# Mutating a minibinder against Oleomonas cavernae cellulose synthase

The starting design is an 80-residue helical minibinder that lays its third helix, and the loop after it, across its target, cellulose synthase from Oleomonas cavernae.

Target sequence, which may be one domain of the protein: MDHLLAEAPGRSLAYHAGRHASLQWRAFVAALARTLYDNAEDGDADAFLREVGTNMARALPLPQVATLEELEAAMNAKWADLDWGWVRLREGTGDVGIVHGATPTGFAEDTGGTWGRASVPLLEGLYTEWFAAQQGPSHLAVSLVGERAEPLHLRYGR

Starting binder: RSDEELKAEYEALDAQIVAVGDRIEEEGMTAEGWEEYQRLRAERSAVVAQFEDFQDLKEWEAFKQRIYRFSKASYERAQQ

The predicted pose of the binder on its target:
Amino acid sequence: MDHLLAEAPGRSLAYHAGRHASLQWRAFVAALARTLYDNAEDGDADAFLREVGTNMARALPLPQVATLEELEAAMNAKWADLDWGWVRLREGTGDVGIVHGATPTGFAEDTGGTWGRASVPLLEGLYTEWFAAQQGPSHLAVSLVGERAEPLHLRYGR
Amino acid sequence: RSDEELKAEYEALDAQIVAVGDRIEEEGMTAEGWEEYQRLRAERSAVVAQFEDFQDLKEWEAFKQRIYRFSKASYERAQQ
């Protein structure tokens, strides 16, 4: 059961997120993701994508903040500038929940969905680095909660 | 107390803090809610301080004390 919103996001959000991806990059990003997964074992491909996400986060530094509300706003400022959707942060038992909607995935050029799949480890690495930059414990990482969905549900915690 | 007993107390307090926070978001911030939130966080930190060895939990608690769900400033804004 989706407990985050009364009208949980679904196919409508995925459809609109895909239309935000820049036309000039869709075929390239889809081909890159497919080639990566075709030429590496899944675990190695995921690790590579987490490193890409780490580097992306380092290129998009957040200010130091003191509250979860401020962190969410700082992250959303970056996502709005990039047209990469939105994020909500939520304190949970033993973790911080991350809900990220409207990523630029789901476009038709991504036949087989490998870019959509790739976006998950990418965001795991990115969010992990953003939390580490806020001095979160270095041994913790962001990970997907359940299956990939729209919106994505990730968590940072022990 | 044993580490197992302390861990259970920590987990119970952590769950109470989340529940108070969820209630605040659903029903609105009040002086009573703000005071309960602060008290429970202080109690959780006091439990963590009793652990002799569990550096990971201590680091996690220190992080949660820096990045908190509600601040005095957020409480004051809700009262305007």
């Amino acid at each position: 059961m989706d407990h985050l919103l009364a009208e949980a996001p679904g196919r409508s959000l995925a459809y609109h997120a895909g239309r935000h991806a820049s036309l000039q990059w869709r075929a390239f990003v889809a081909a890159l993701a497919r080639t990566l997964y075709d030429n590496a074992e899944d675990g190695d491909a995921d690790a590579f994508l987490r490193e890409v996400g780490t580097n992306m986060a380092r290129a998009l530094p957040l200010p130091q903040v003191a509250t979860l509300e401020e962190l969410e706003a700082a992250m959303n400022a970056k996502w709005a500038d990039l047209d990469w959707g939105w994020v909500r942060l939520r304190e949970g038992t033993g973790d911080v929940g991350i809900v990220h909607g409207a990523t630029p995935t789901g476009f038709a050029e991504d036949t087989g969905g490998t870019w959509g799949r790739a976006s998950v480890p990418l965001l795991e690495g990115l969010y992990t680095e953003w939390f580490a930059a806020q001095q979160g414990p270095s041994h913790l990482a962001v990970s997907l909660v359940g299956e990939r969905a729209e919106p994505l549900h990730l968590r940072y915690g022990r | 107390r044993s580490d197992e007993e302390l861990k259970a107390e920590y987990e119970a307090l952590d769950a109470q803090i989340v529940a108070v926070g969820d209630r605040i978001e659903e029903e609105g911030m009040t002086a009573e809610g703000w005071e309960e939130y602060q008290r429970l966080r202080a109690e959780r930190s006091a439990v963590v301080a009793q652990f002799e060895d569990f550096q990971d939990l201590k680091e996690w608690e220190a992080f949660k004390q820096r990045i908190y769900r509600f601040s005095k400033a957020s409480y004051e804004r809700a009262q305007q």

On binder helix 3, Trp60 and Phe63 rest against a surface that includes target Pro137 and Tyr156. The following loop runs along target residues 65 to 68, while helix 1 meets the stretch from target Arg90 to Gly94. Every structure and binding outcome here comes from computation, not experiment.

Each variant is made from the baseline, the best design so far, and compared with it. Residues belong to the binder unless marked as the target's.

## Tyr37→Val

Is Tyr37→Val good or bad for binding?

Result: Bad, by prediction. Tyr37, on helix 2, only grazes target Glu91, yet with valine the binder cannot be placed reliably. The shorter side chain may give up useful reach, or its branching may suit the helix poorly. Tyr37 stays.

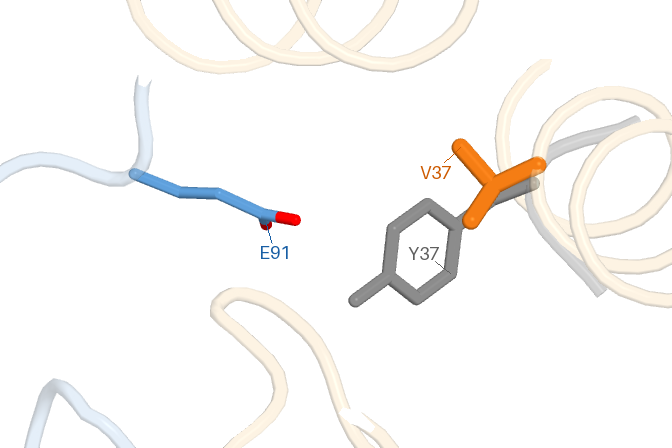
Tyr37→Val beside target Glu91, with the old side chain gray, the new one orange and the target's residues blue. The close-ups each come from a single predicted structure, whose polar contacts are dashed; only those that persist from model to model count as bonds in the text.

## Asp14→Ala

Does Asp14→Ala strengthen, weaken or preserve binding?

Result: It weakens binding, by this estimate. Asp14, on helix 1, lies against target Thr93 and hydrogen-bonds to the backbone of target Gly94. Alanine's methyl group cannot accept that bond, which may be why the variant has no dependable binding position. The baseline is unchanged.

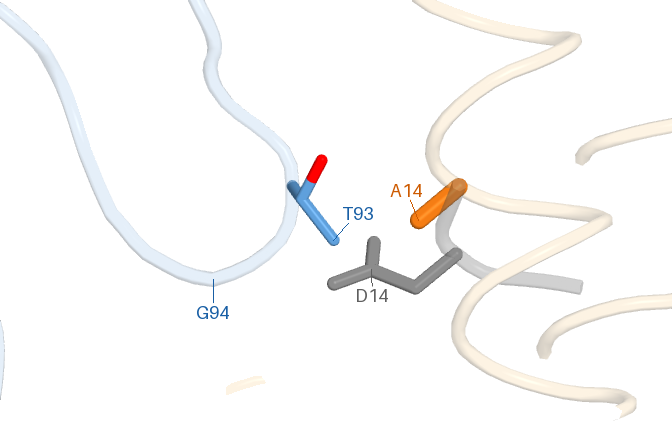
Asp14→Ala with target Thr93 and Gly94.

## Ser74→Gln

Does the Ser74→Gln variant outperform the baseline at binding?

Result: Yes, it is predicted to outperform it. On helix 4, serine only brushes target Glu69, whereas glutamine forms a hydrogen bond with it, probably thanks to its longer reach. Elsewhere, Tyr37 gains a hydrogen bond to target Glu91. This variant becomes the baseline.

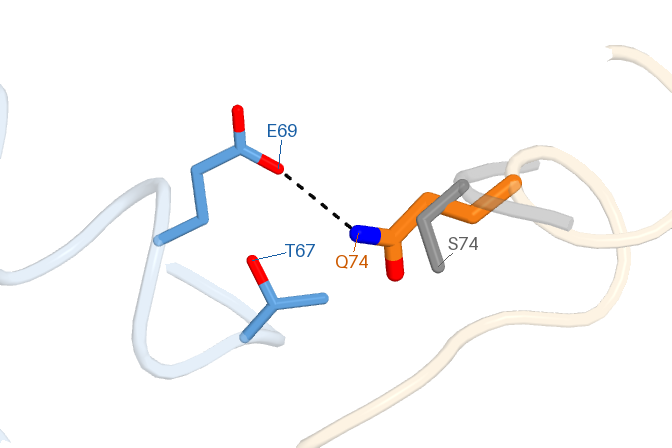
Ser74→Gln with target Thr67 and Glu69.

## Asp56→Thr

What is the impact of Asp56→Thr on binding strength?

Result: Predicted binding strength falls sharply. Asp56, on helix 3, sits against target His139, and with threonine the modelled complex becomes uncertain. Threonine removes the negative charge and branches close to the backbone, either of which could disturb the fit beside histidine. Asp56 is kept.

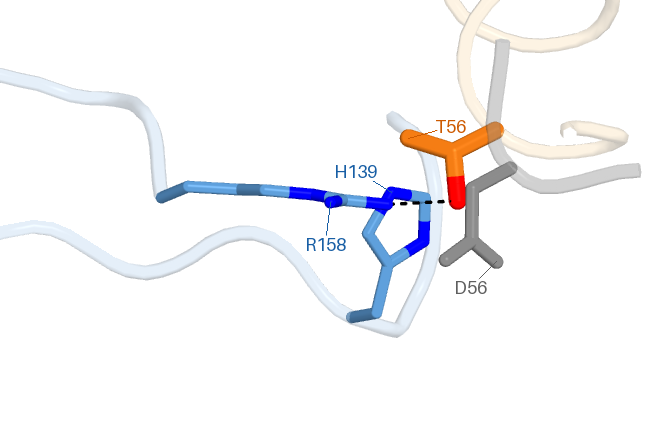
Asp56→Thr with target His139 and Arg158.

## Val18→Ala

Is Val18→Ala a gain-of-affinity mutation?

Result: No, it greatly reduces predicted affinity. Val18, on helix 1, covers target Gly92, where the lack of a side chain lets the binder approach the backbone closely. Alanine may be too small to fill that space, and no convincing arrangement emerges. Valine stays.

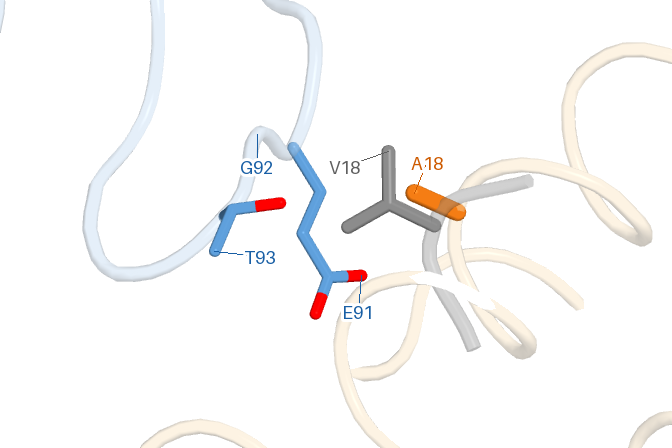
Val18→Ala with target Glu91, Gly92 and Thr93.

## Arg66→Trp

Is Arg66→Trp good or bad for binding?

Result: Very bad, as computed. Arg66, on helix 3, lies along target Gln135. A flexible, polar side chain plausibly suits this loop better than a rigid, bulky ring, although the variant's placement is too doubtful to show a particular clash. The baseline keeps arginine.

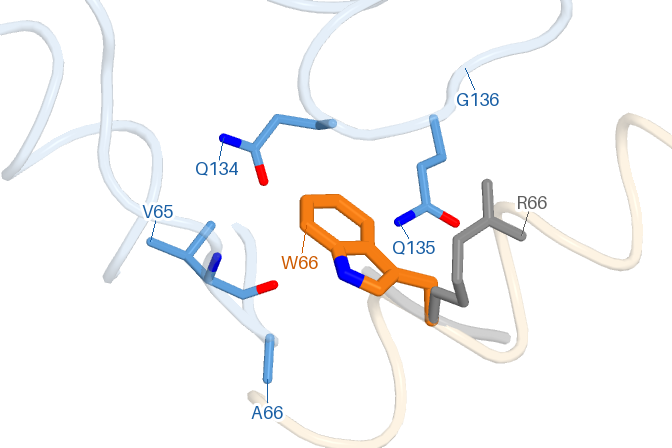
Arg66→Trp laid onto the earlier design's pose, with target residues including Gln134, Gln135 and Gly136.

## Asp14→Glu

Is Asp14→Glu expected to strengthen, weaken or preserve binding?

Result: It preserves binding, by this estimate. Aspartate's hydrogen bond to the backbone of target Gly94 gives way to light contact with target Thr93 and Gly94. Since alanine fares worse, an acidic group here may matter more than that exact bond. With no clear gain, the baseline retains Asp14.

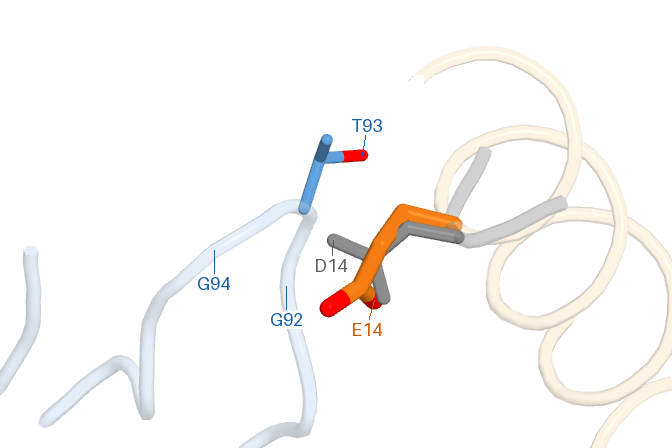
Asp14→Glu with target Gly92, Thr93 and Gly94.

## Asp56→Glu and Ile67→Phe

Does the variant with Asp56→Glu and Ile67→Phe outperform the baseline?

Result: No, it is predicted to underperform. In the baseline, Asp56 meets target His139, and the loop residue Ile67 nestles against target Val65, Ala66, Thr67 and Leu68. Both replacements are larger and might crowd their sites, but the variant has no trustworthy geometry, and this pairing cannot separate their effects. Neither is kept.

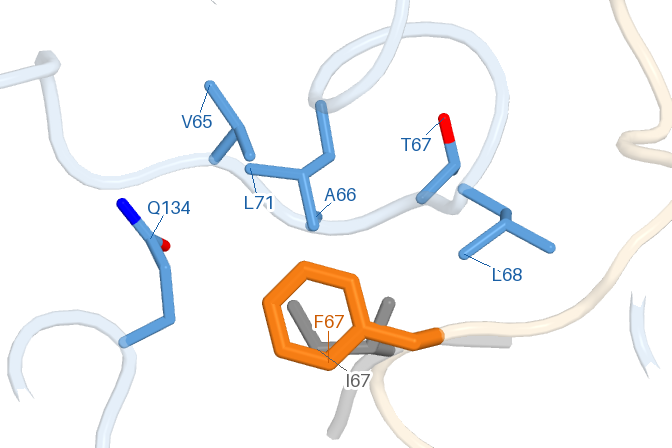
Ile67→Phe with target Val65 through Leu68, Leu71 and Gln134.

## Ile67→Asp

How does Ile67→Asp affect binding strength?

Result: Computed binding strength drops steeply. Isoleucine offers a hydrocarbon surface to the largely nonpolar stretch from target Val65 to Leu68. Aspartate would put a charge there, probably at a high cost in lost hydration, and the binder finds no clear seat. Ile67 remains.

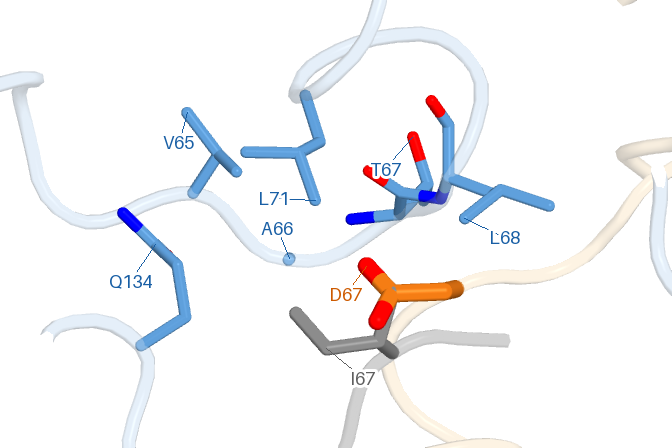
Ile67→Asp with target Val65 through Leu68, Leu71 and Gln134.

## Asp56→Tyr

Does Asp56→Tyr bring a gain in affinity?

Result: No, it reduces predicted affinity. Tyrosine keeps the contact with target His139 and also reaches target Arg158. However, Trp60 loses its packing against target Gly157 and Arg158, Tyr37 loses its hydrogen bond to target Glu91, and Asp14 comes near that same negatively charged glutamate. The ring seems to win its new contact at the expense of the wider fit. Asp56 stays.

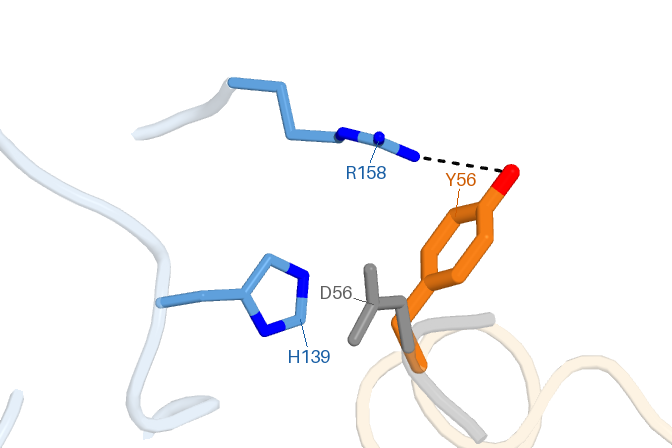
Asp56→Tyr with target His139 and Arg158.

## Lys64→Phe

Is Lys64→Phe good or bad for binding?

Result: Very bad, in the prediction. Lys64, on helix 3, rests against target Glu91 and forms a salt bridge with it. Phenylalanine offers that acid no complementary charge, a likely reason why the complex is no longer well defined. Lysine is retained.

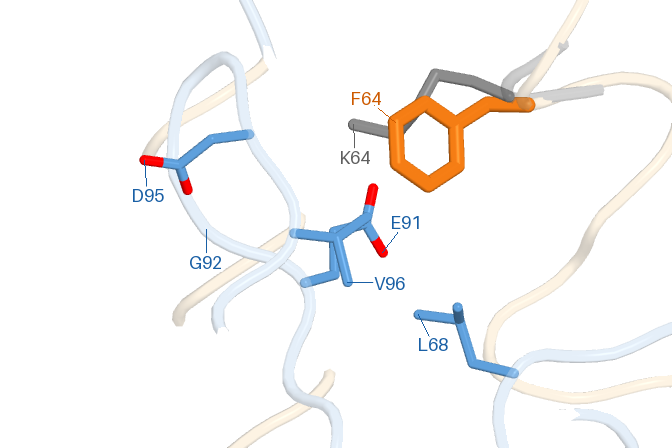
Lys64→Phe with target Leu68, Glu91, Gly92, Asp95 and Val96.

## Val18→Phe

Does Val18→Phe strengthen, weaken or preserve binding?

Result: It weakens binding greatly, by this estimate. Valine fits against target Gly92, while the phenylalanine variant cannot be positioned with any certainty. Alanine also does badly, which suggests a space with tight limits on size in both directions. Val18 stays.

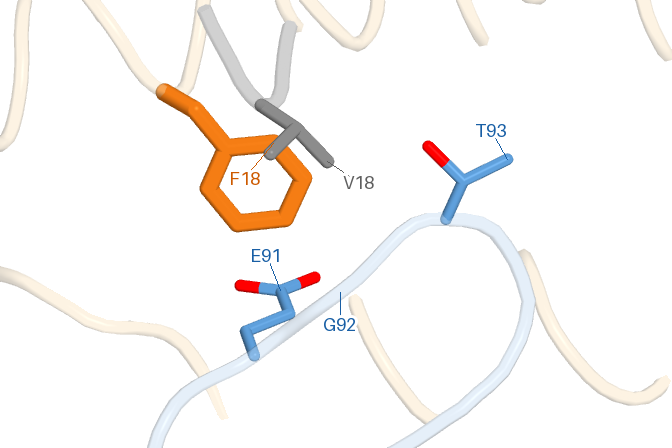
Val18→Phe with target Glu91, Gly92 and Thr93.

## Asp14→Glu and Tyr68→Leu

Does the variant with Asp14→Glu and Tyr68→Leu outperform the baseline?

Result: Yes, by a wide predicted margin. In the binder's loop, Leu68 keeps the backbone-to-backbone hydrogen bonds with target Ala66 and Leu68 but sheds tyrosine's packing against target Ala66 and Thr67. Glu14 trades the hydrogen bond to target Gly94 for glancing contacts with target Gly92 through Gly94 and Arg158. Elsewhere, Glu11 gains a salt bridge with target Arg158, and Val18 reaches target Glu91.

Asp14→Glu alone is neutral on this same baseline, so the gain seems to require the leucine, either by itself or together with Glu14. Both mutations enter the baseline.

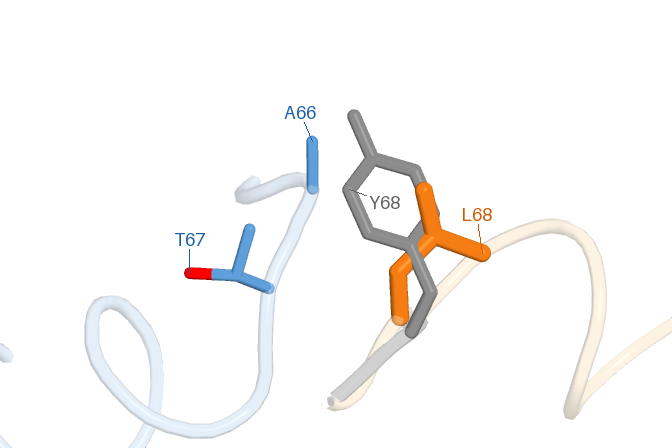
Tyr68→Leu with target Ala66 and Thr67.

## Asp56→Ala and Leu68→Phe

What impact do Asp56→Ala and Leu68→Phe have on binding strength?

Result: Predicted binding strength decreases greatly. Alanine trims the side chain that meets target His139, while phenylalanine returns a ring to the position whose backbone pairs with target Ala66 and Leu68. Either could be responsible, and there is no reliable structure to inspect. Both are discarded.

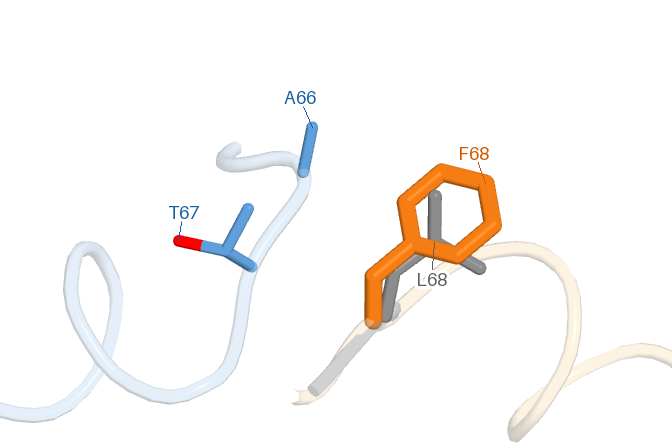
Binder Leu68→Phe with target Ala66 and Thr67.

## Asp56→Glu

Is Asp56→Glu alone a gain-of-affinity mutation?

Result: No, modelled affinity declines. Glutamate still lies against target His139, but target Arg158 loses its salt bridge with Glu11 and its packing with Leu57 and Trp60. The charge is unchanged, so the extra length probably shifts this edge of the interface. The baseline keeps aspartate.

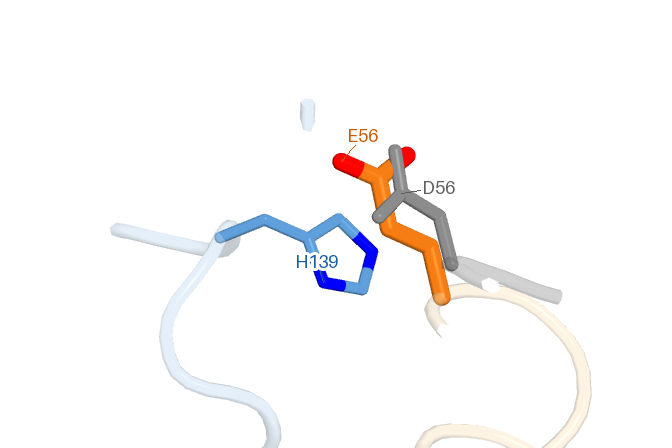
Asp56→Glu with target His139.

## Phe63→Ala and Ile67→Val

Are Phe63→Ala and Ile67→Val together good or bad for binding?

Result: Very bad, as modelled. Phe63, on helix 3, fits against target Phe131, Gly136, Pro137 and Tyr156, and Ile67 covers target Val65 through Leu68. Shrinking both removes nonpolar surface, which plausibly explains why the binder's position becomes unclear. Each mutation's share is unknown, and neither is carried forward.

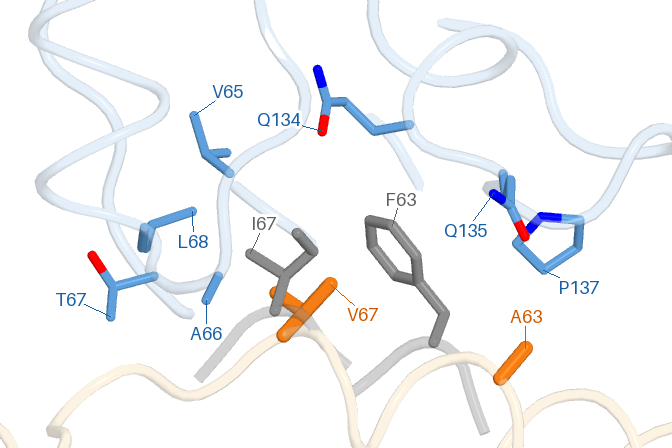
Phe63→Ala and Ile67→Val laid onto the earlier design's pose, with target Val65 through Leu68, Gln134, Gln135 and Pro137.

## Tyr10→His and Ser71→Gly

Do Tyr10→His and Ser71→Gly strengthen, weaken or preserve binding?

Result: They weaken it greatly, by this estimate. On helix 1, Tyr10 skims target Arg158, whereas histidine makes no lasting target contact. In the loop, serine and glycine alike just brush target Thr67.

Larger changes occur elsewhere. Target Arg158 loses its salt bridge with Glu11 and its packing with Leu57. Target Glu91 loses contact with Val18 and now has the like charge of Glu14 nearby. Phe63 gains packing against target Gln134 and Gln135, apparently too little to compensate. A smaller ring or a looser loop could each cause such a shift. Neither mutation is kept.

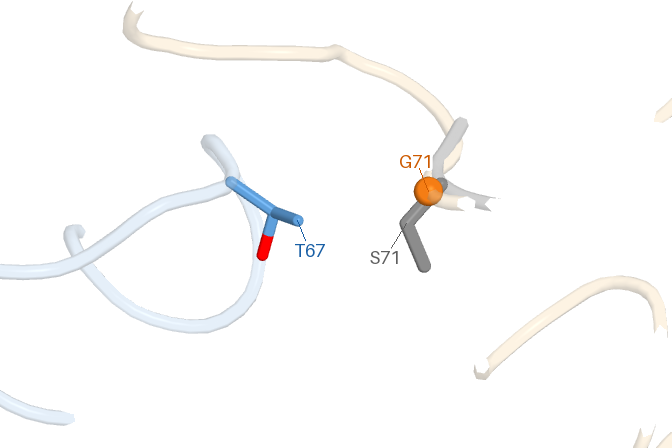
Ser71→Gly with target Thr67.

## Arg44→Leu

Does the Arg44→Leu variant outperform the baseline at binding?

Result: Yes, it is computed to outperform it. Neither residue at this helix 2 position is in consistent contact with the target. Glu14 replaces Glu11 as the salt-bridge partner of target Arg158, while Val18 leaves target Glu91 and Asp56 leaves target His139. These contacts do not readily explain the gain, though leucine may alter how the binder's own helices pack. The variant becomes the baseline.

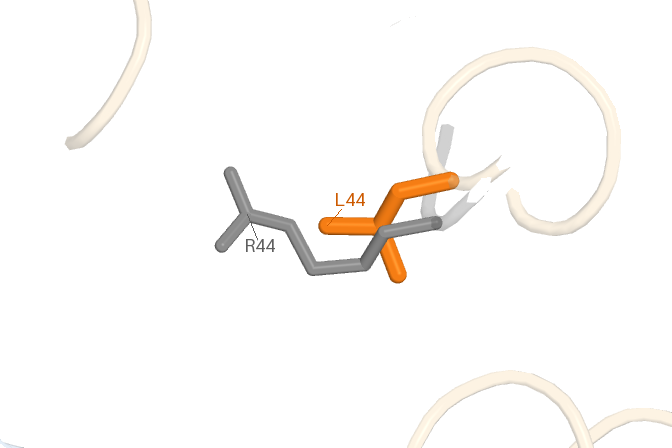
Arg44→Leu, with no target residue near enough to be drawn.

## Glu59→Tyr and Phe63→Ser

How do Glu59→Tyr and Phe63→Ser affect binding strength?

Result: Expected binding strength falls sharply. On helix 3, Glu59 rests on target Pro137 and hydrogen-bonds to target His139, while Phe63 meets target Phe131, Gly136, Pro137 and Tyr156. Tyrosine may disrupt the hydrogen bond, and small, polar serine is a poor substitute for a ring. No credible complex emerges, and the effects cannot be separated. The baseline stands.

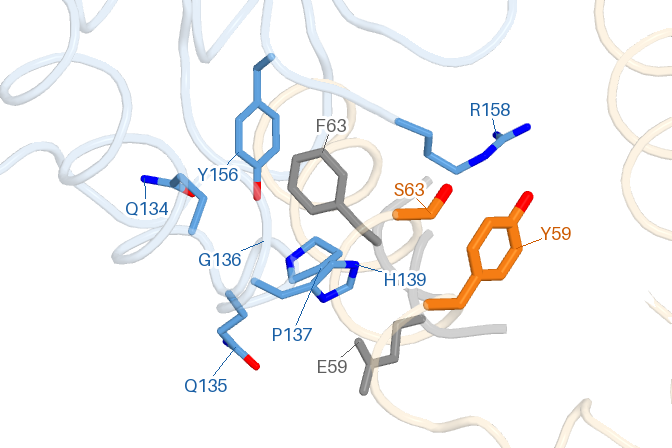
Glu59→Tyr and Phe63→Ser laid onto the earlier design's pose, with target residues including Pro137, His139 and Tyr156.

## The final design

The best design carries Asp14→Glu, Arg44→Leu, Tyr68→Leu and Ser74→Gln. Its predicted binding is far better than the starting design's, and its interface is modelled with confidence.

Final binder: RSDEELKAEYEALEAQIVAVGDRIEEEGMTAEGWEEYQRLRAELSAVVAQFEDFQDLKEWEAFKQRILRFSKAQYERAQQ

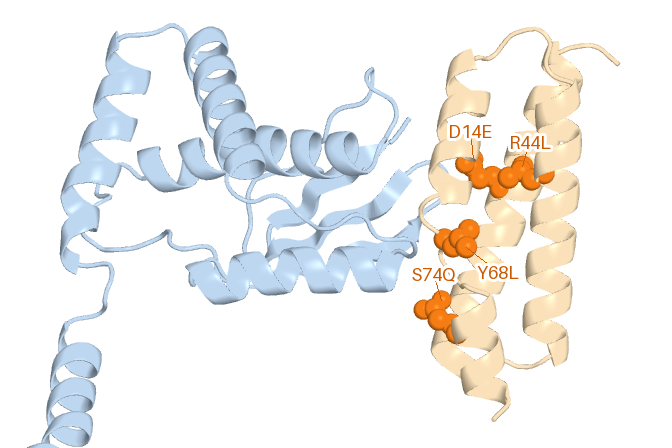
The whole final complex, with the target pale blue, the binder pale orange and the side chains that differ from the start as orange spheres.

## What this target wants from a binder

The predictions favor a nonpolar core. Trp60, never varied here, and Phe63 spread their rings over the surface around target Pro137 and Tyr156. Ile67 covers target Val65, Thr67 and Leu68, and the backbone of binder position 68 pairs with that same stretch, with leucine the favored side chain. Position 18 needs something the size of valine over target Gly92.

Around this core, the predictions favor matched polar partners: Lys64 and Arg69 at target Glu91, Asp22 at target Arg90, Glu59 at target His139, Arg66 at target Gln135, and Gln74 at target Glu69. Position 14 suits an acid near target Gly94 and Arg158. Tyr37, Leu44 and Asp56 are also preferred, although none is a main contact in the final model.

The changes to avoid, by these predictions, are a negative charge at 67, a much smaller or larger side chain at 18, alanine at 14, and aromatic rings at 64 or 66. Every variant that replaces Asp56 loses ground, as do both paired variants that shrink Phe63 and the pairing of Tyr10→His with Ser71→Gly.